# Designing a minibinder against a helical surface of a VapC toxin

Burying a nonpolar surface is favorable, but stripping water from the charged and polar groups beside it has a cost. A binder must balance the two at this site, a mostly helical surface where valines, isoleucines, leucines and a tryptophan lie among glutamines, arginines and a glutamate. The target is a VapC family toxin of a type II toxin-antitoxin system from a Planctomycetota bacterium, and the binder is a 66-residue minibinder. All structures and outcomes described here come from computation, and none has been measured.

Target sequence: MKLYIETSVPNMLYADDAPEKRRVTEVFFEWLDVCAHELFVSAVVAEEIGRAGEPKRTRMRRALEGVRVRTLSMTAQARQIARVYVEAGIVPVRYRNDAAHVAVAVWHRMDVVVSWNMEHLVKVSRIERFNQVNAVLGLPPIRIHTPEEVIDL

Starting binder: MVFVEVFNEIKDKPDIESQADLKALAREKIDELAKKAKSEEAKKYYARQLRALLLILEFLADQKNQ

This is the structural model for those sequences.
């Protein structure tokens, strides 16, 4: 499968307020090292990491350098798709980066978005709306799962 | 979502010759549904539905030209 790793995943490695999710995420990164899947991030992920404070920014970059990820570009088409998601009301405009993650993943034909963002991404009603719009745009459906769920796929 | 229903209604119309006519029809259909909007929230909802539909039509037109 083609797995898109959204920024909340490397961020969770350094979350002091969620030790159980942090441990799951550590196991997930060990699994990524040996899995047969193709691994991706995007310019959106790189931008979000770049805005983090130190030492978290350097730590997240090192974690991603430790796995064989490729970086997807933010194309004009992905930006158009993200605008549709926001205008459709799938996510609030202040969370437009969450729409951008899904748009990049869908445009580049990712199989799964891997995320801890349960508020806007890993939520059944949101996933259904994303895929309703994807169908109207003539695009394939996307799956969105937590790191723990992905290991069990 | 109202824009999905309107899109499905207009996408198969045989007499639509231009992108401008398609967008005008989309606006006409959404505006007709919006006539019964009484609250500012309902009016904003239909305005967003129209913007979403117009963006969809623009995206699909751009794909046909590539």

Binder helix 3 supplies most of the starting interface. Its R51 forms a salt bridge with target E87, its D62 hydrogen-bonds to target Q80, and its A52, L55, I56, F59, L60 and Q63 line the contact face. Near the binder's amino terminus, M1 meets target Q132, while F3, V4 and F7 of helix 1 cover target A88, V133 and V136.

Each round makes one or more replacements in the parent, the best design so far, and is judged against it. Every residue numbered above 66 belongs to the target, and all others named here belong to the binder.

## Round 1: R48Y and L55R

Together, R48Y and L55R in helix 3 rank worse, and the parent stays. R48 only grazes target V86, E87 and G89, and tyrosine grazes E87 alone. Arginine at 55 keeps the leucine's contacts with R83, V84 and E87 and adds a salt bridge to E87, but brings its positive charge close to R83. Repulsion may outweigh the new bridge, although either replacement could be responsible.

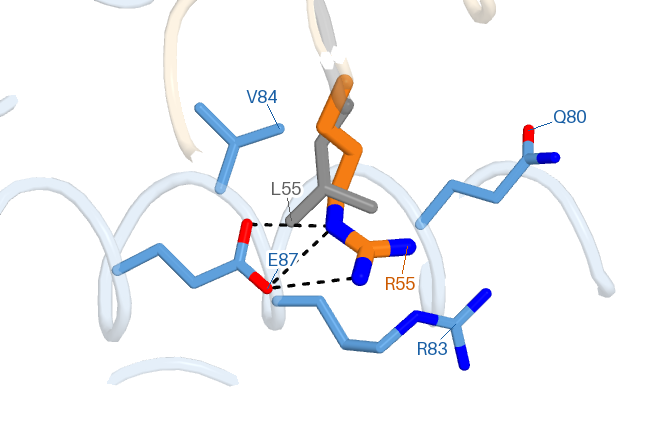
L55R, with the old side chain in gray, the new one in orange, and target Q80, R83, V84 and E87 in blue. Only one of the repeated predictions is pictured each time, with dashes for its possible hydrogen bonds; the text counts only contacts that most of the models share.

## Round 2: R48M

R48M is predicted to be neutral and is not kept. Methionine rests against target E87 more fully than arginine does, and binder A52 gains contact with A88. The positive charge at 48 appears dispensable, despite the nearby glutamate.

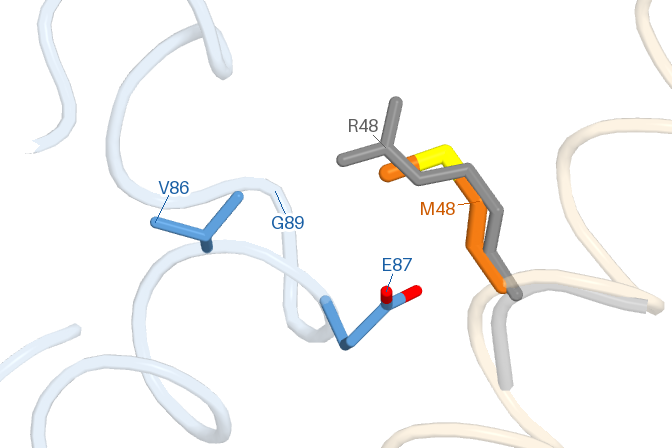
R48M beside target V86, E87 and G89.

## Round 3: L60K

With L60K in helix 3, predicted binding is essentially unchanged, so leucine stays. Its nonpolar contact with target L137 gives way to a hydrogen bond from lysine to the V136 backbone, and binder M1 picks up V133. The gains may roughly offset the loss.

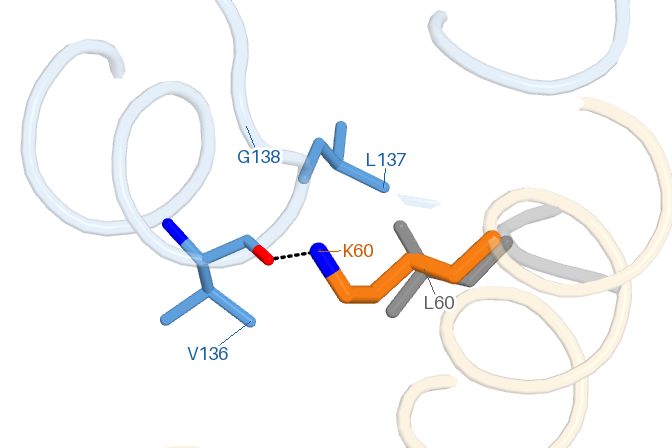
L60K with target V136, L137 and G138.

## Round 4: L55I

L55I ranks level with the parent and is not adopted. Isoleucine still lies against target R83 and V84 but trades E87 for Q80, and binder D62 loses its hydrogen bond to Q80. The position seems to tolerate another aliphatic shape of the same size, even with that bond gone.

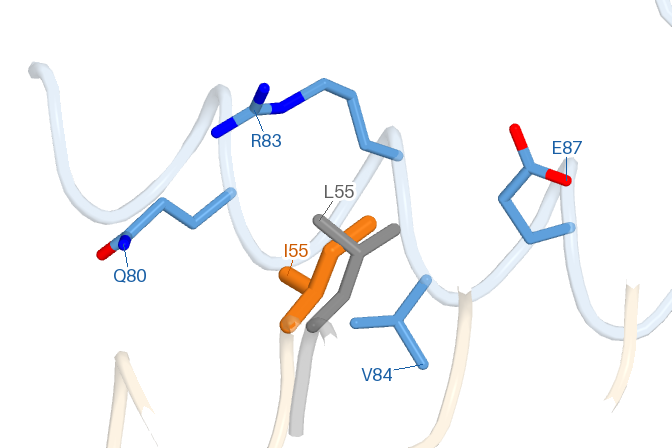
L55I among target Q80, R83, V84 and E87.

## Round 5: F59V

Predicted affinity decreases with F59V in helix 3, and the parent stands. The phenylalanine ring spans target Q77, Q80, I81, W107 and L137, whereas valine reaches only Q80 and L137. Binder Q63 also loses W107. A short side chain probably leaves much of this nonpolar patch uncovered.

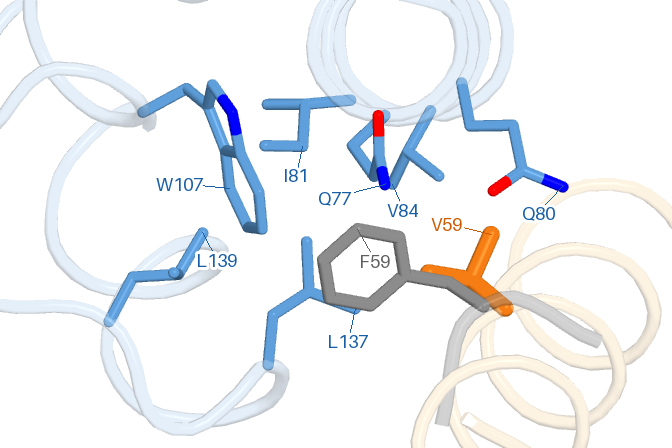
F59V with target residues including Q77, Q80, I81, W107 and L137.

## Round 6: R48W

R48W is inferior by the score and is discarded. The arginine's glancing contacts shrink to a light touch on target E87, while binder A52 gains A88. These small shifts do not explain the loss. Since methionine is tolerated and both designs with a ring here fare worse, position 48 may prefer a flexible side chain.

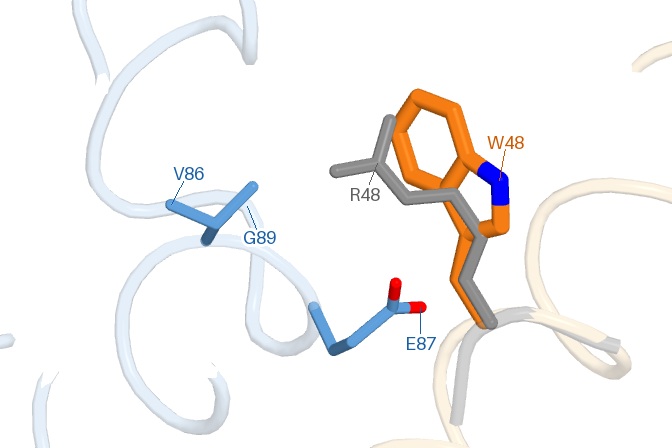
R48W near target V86, E87 and G89.

## Round 7: F59I

F59I is predicted to be deleterious, so phenylalanine remains. Like valine, isoleucine retains target Q80 and L137 but misses Q77, I81 and W107. Along the binder helix, L55 loses E87, D62 loses its hydrogen bond to Q80, and Q63 loses W107. Being hydrophobic seems insufficient at 59, where the ring's reach and flat face probably matter.

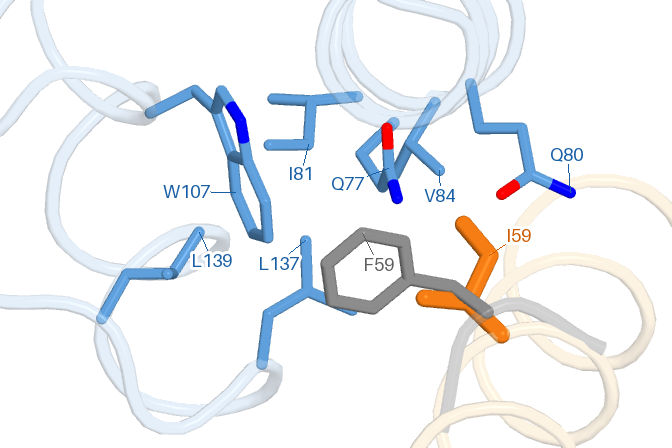
F59I with target residues including Q77, Q80, I81, W107 and L137.

## Round 8: F3M

F3M in helix 1 improves predicted binding, and this design becomes the parent. Phenylalanine sits against target A88 and V133, while methionine only brushes them. Other binder residues gain contacts there: M1 meets V133, A52 meets A88, and Q49 hydrogen-bonds to the A88 backbone.

A slimmer, more flexible side chain may let these neighbors settle onto the target. The M1 and A52 contacts also appear in earlier rounds without benefit, which leaves the Q49 bond as the distinctive gain, though not a proven cause.

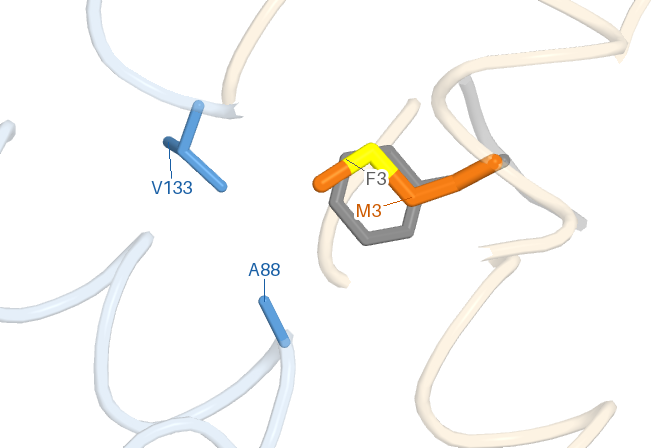
F3M beside target A88 and V133.

## Round 9: K64R

K64R, late in helix 3, leaves predicted affinity about the same and is not kept. Both side chains are positive, and neither engages the target consistently.

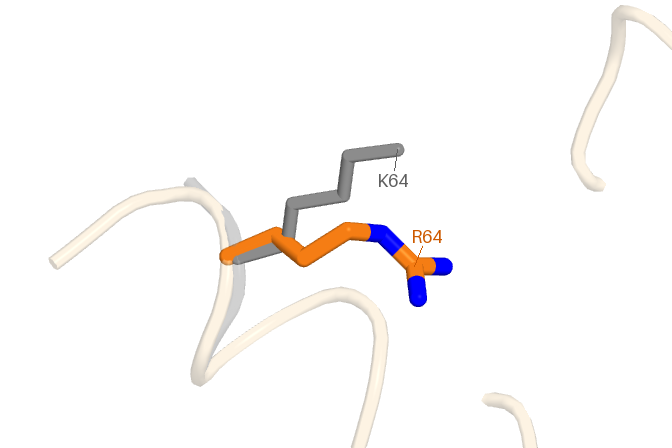
K64R, with no target residue near enough to draw.

## Round 10: A52I

A52I in helix 3 ranks far worse, and alanine is retained. Isoleucine touches the same target residues, E87 and A88. Binder R48 even gains a hydrogen bond to the E87 backbone, and F59 reaches L139. However, binder M1 loses R129, Q132 and V133. The likely reading is that alanine fits a tight space, where a branched side chain shifts the binder and lifts its amino terminus away.

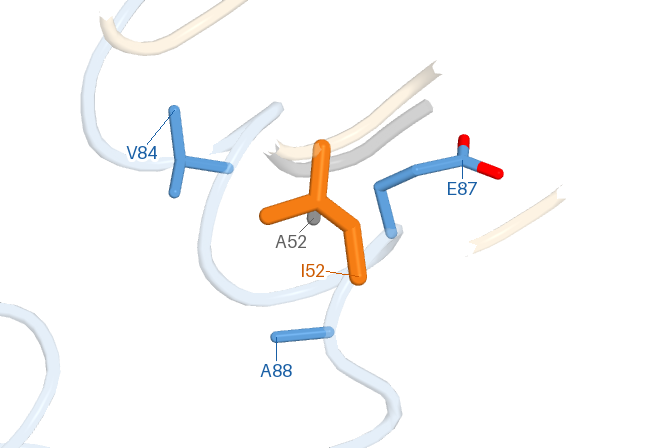
A52I against target V84, E87 and A88.

## Round 11: Q19E

Q19E in helix 2 is neutral by the score, and the parent stays. Neither residue has a lasting contact with the target, so the added negative charge presumably has little to act on.

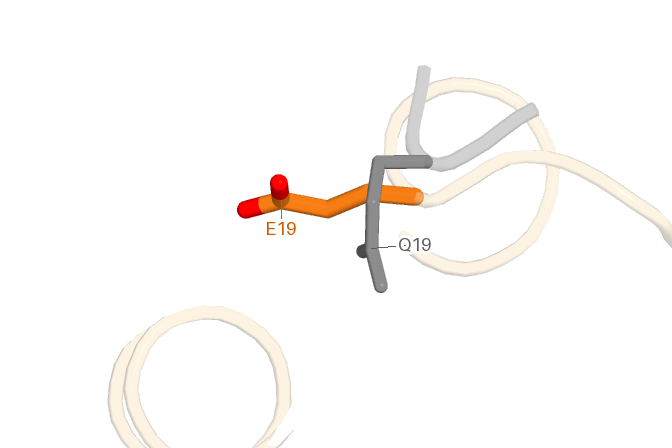
Q19E, with no target residue within drawing range.

## Round 12: L55V and I56L

Pairing L55V with I56L in helix 3 reduces predicted binding, and both are dropped. Valine at 55 keeps target R83 and V84 but no longer reaches E87. Leucine at 56 covers V84, V136 and L137, as isoleucine does, and binder M3 settles against A88. Losing E87 is unlikely to be the whole explanation, since the neutral L55I loses it too. Less bulk at 55 or a different shape at 56 could be at fault.

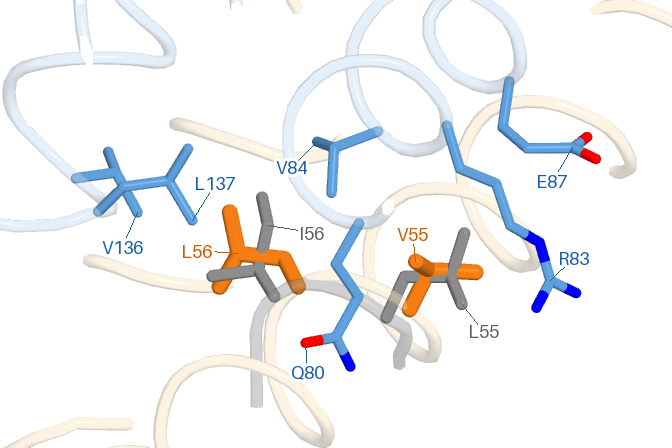
L55V and I56L with target Q80, R83, V84, E87, V136 and L137.

## Round 13: D15P and I56A

The design carrying D15P and I56A is superior by the score and becomes the parent. Alanine at 56 only skims target V84, V136 and L137, which isoleucine contacts fully, yet binder V4 gains Q132 and F59 gains L139. Less bulk may allow the helices to seat more closely.

Position 15 lies in a loop and holds no stable target contact before or after, but proline restricts the backbone and could stiffen that loop. Because the replacements arrive together, neither can take the credit alone.

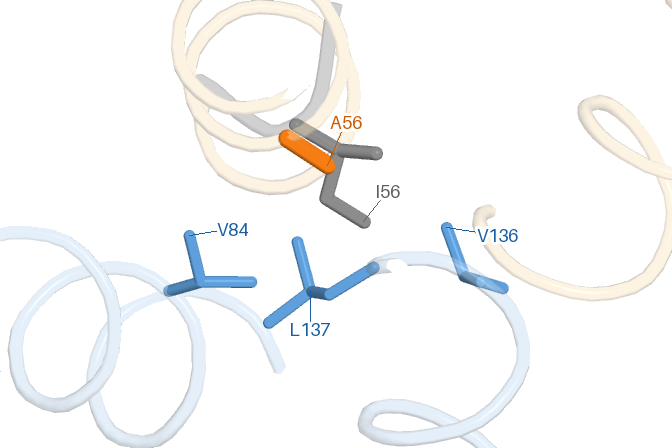
I56A facing target V84, V136 and L137.

## Round 14: E28K

Predicted binding is about unchanged by E28K, which is not carried forward. This helix 2 position lies outside the interface with either residue, probably explaining why even a charge reversal is tolerated.

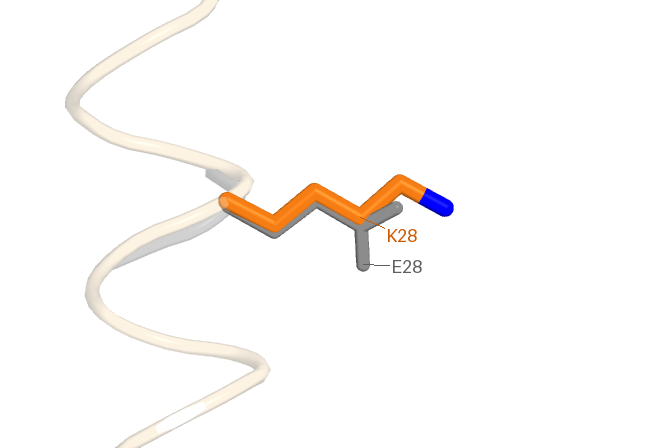
E28K, with no target residue close enough to show.

## Round 15: D31N

D31N, also in helix 2, ranks alongside the parent and is set aside. It removes a negative charge while preserving size, and neither side chain makes a persistent contact with the target.

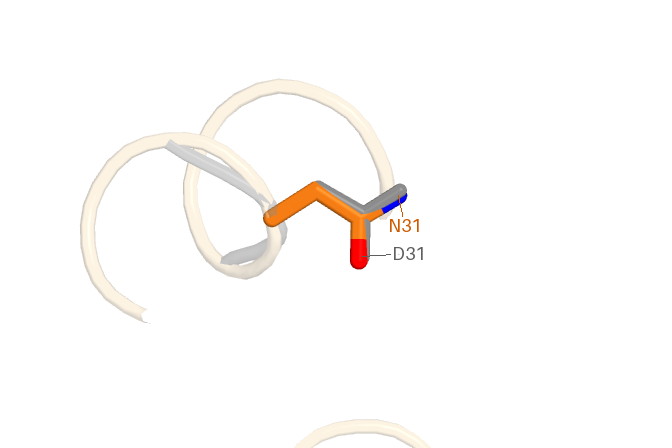
D31N, with the target too distant to draw.

## Round 16: F59L and L60F

With F59L and L60F, predicted affinity decreases sharply, and the parent stands. Leucine at 59 keeps target Q80, I81 and L137 but gives up Q77, W107 and L139. The ring at 60 merely brushes V136 and L137, where leucine rests firmly on L137. Binder L55 also loses E87, and D62 loses its bond to Q80.

Moving the ring one position along a helix turns it by about 100 degrees, so it is unlikely to fill the same space. The result agrees with the other losses at 59, although L60F may contribute.

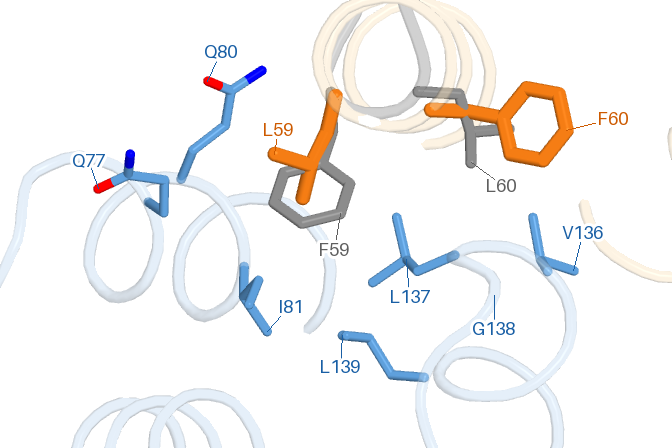
F59L and L60F with target residues including Q77, Q80, I81, V136, L137 and L139.

## Round 17: P14L

P14L is predicted to be beneficial and is carried forward. Neither proline nor leucine at this loop position stays in touch with the target, so the contacts do not explain the gain. The parent has consecutive prolines at 14 and 15, and removing one might let the loop position the helices more favorably.

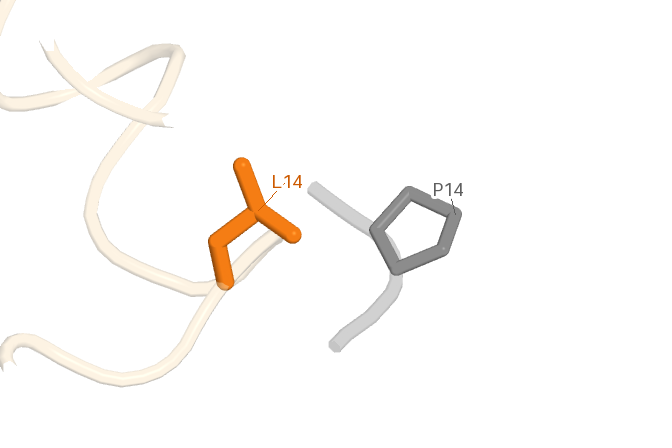
P14L, with the old binder laid onto the new pose and no target residue near enough to draw.

## The resulting design

The best design overall combines F3M, P14L, D15P and I56A. It ranks far better than the starting binder, and its interface is predicted with confidence.

Final binder: MVMVEVFNEIKDKLPIESQADLKALAREKIDELAKKAKSEEAKKYYARQLRALLLALEFLADQKNQ

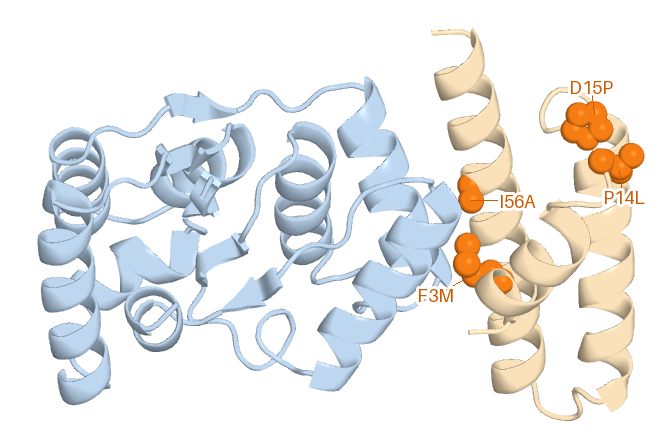
The whole final complex, with the target in pale blue, the binder in pale orange, and side chains that differ from the start as orange spheres.

## What this target wants from a binder

The predictions favor an interface built on binder helix 3, with phenylalanine at 59 spanning target Q77, Q80, I81, W107, L137 and L139. Around it they favor a small residue at 52, against E87 and A88, and leucine or isoleucine at 55, beside R83. Position 60 accepts leucine or lysine.

Polar groups flank this core in the final model: binder R51 pairs with E87, Q49 bonds to the A88 backbone, D62 bonds to Q80, and Q63 lies on W107. Binder M1, V4 and F7 add nonpolar cover over R129, Q132, V133 and V136. None of these positions is varied, so their roles rest on the modelled structure alone.

The favored designs also carry less bulk at 3 and 56, with methionine and alanine respectively, although the alanine is tested only alongside D15P. Away from the interface, leucine at 14 is favored next to proline at 15, while the replacements at 19, 28, 31 and 64 matter little. The predictions argue against an aliphatic residue at 59, a bulky branched one at 52 and an aromatic ring at 48, and, less certainly, against arginine or valine at 55.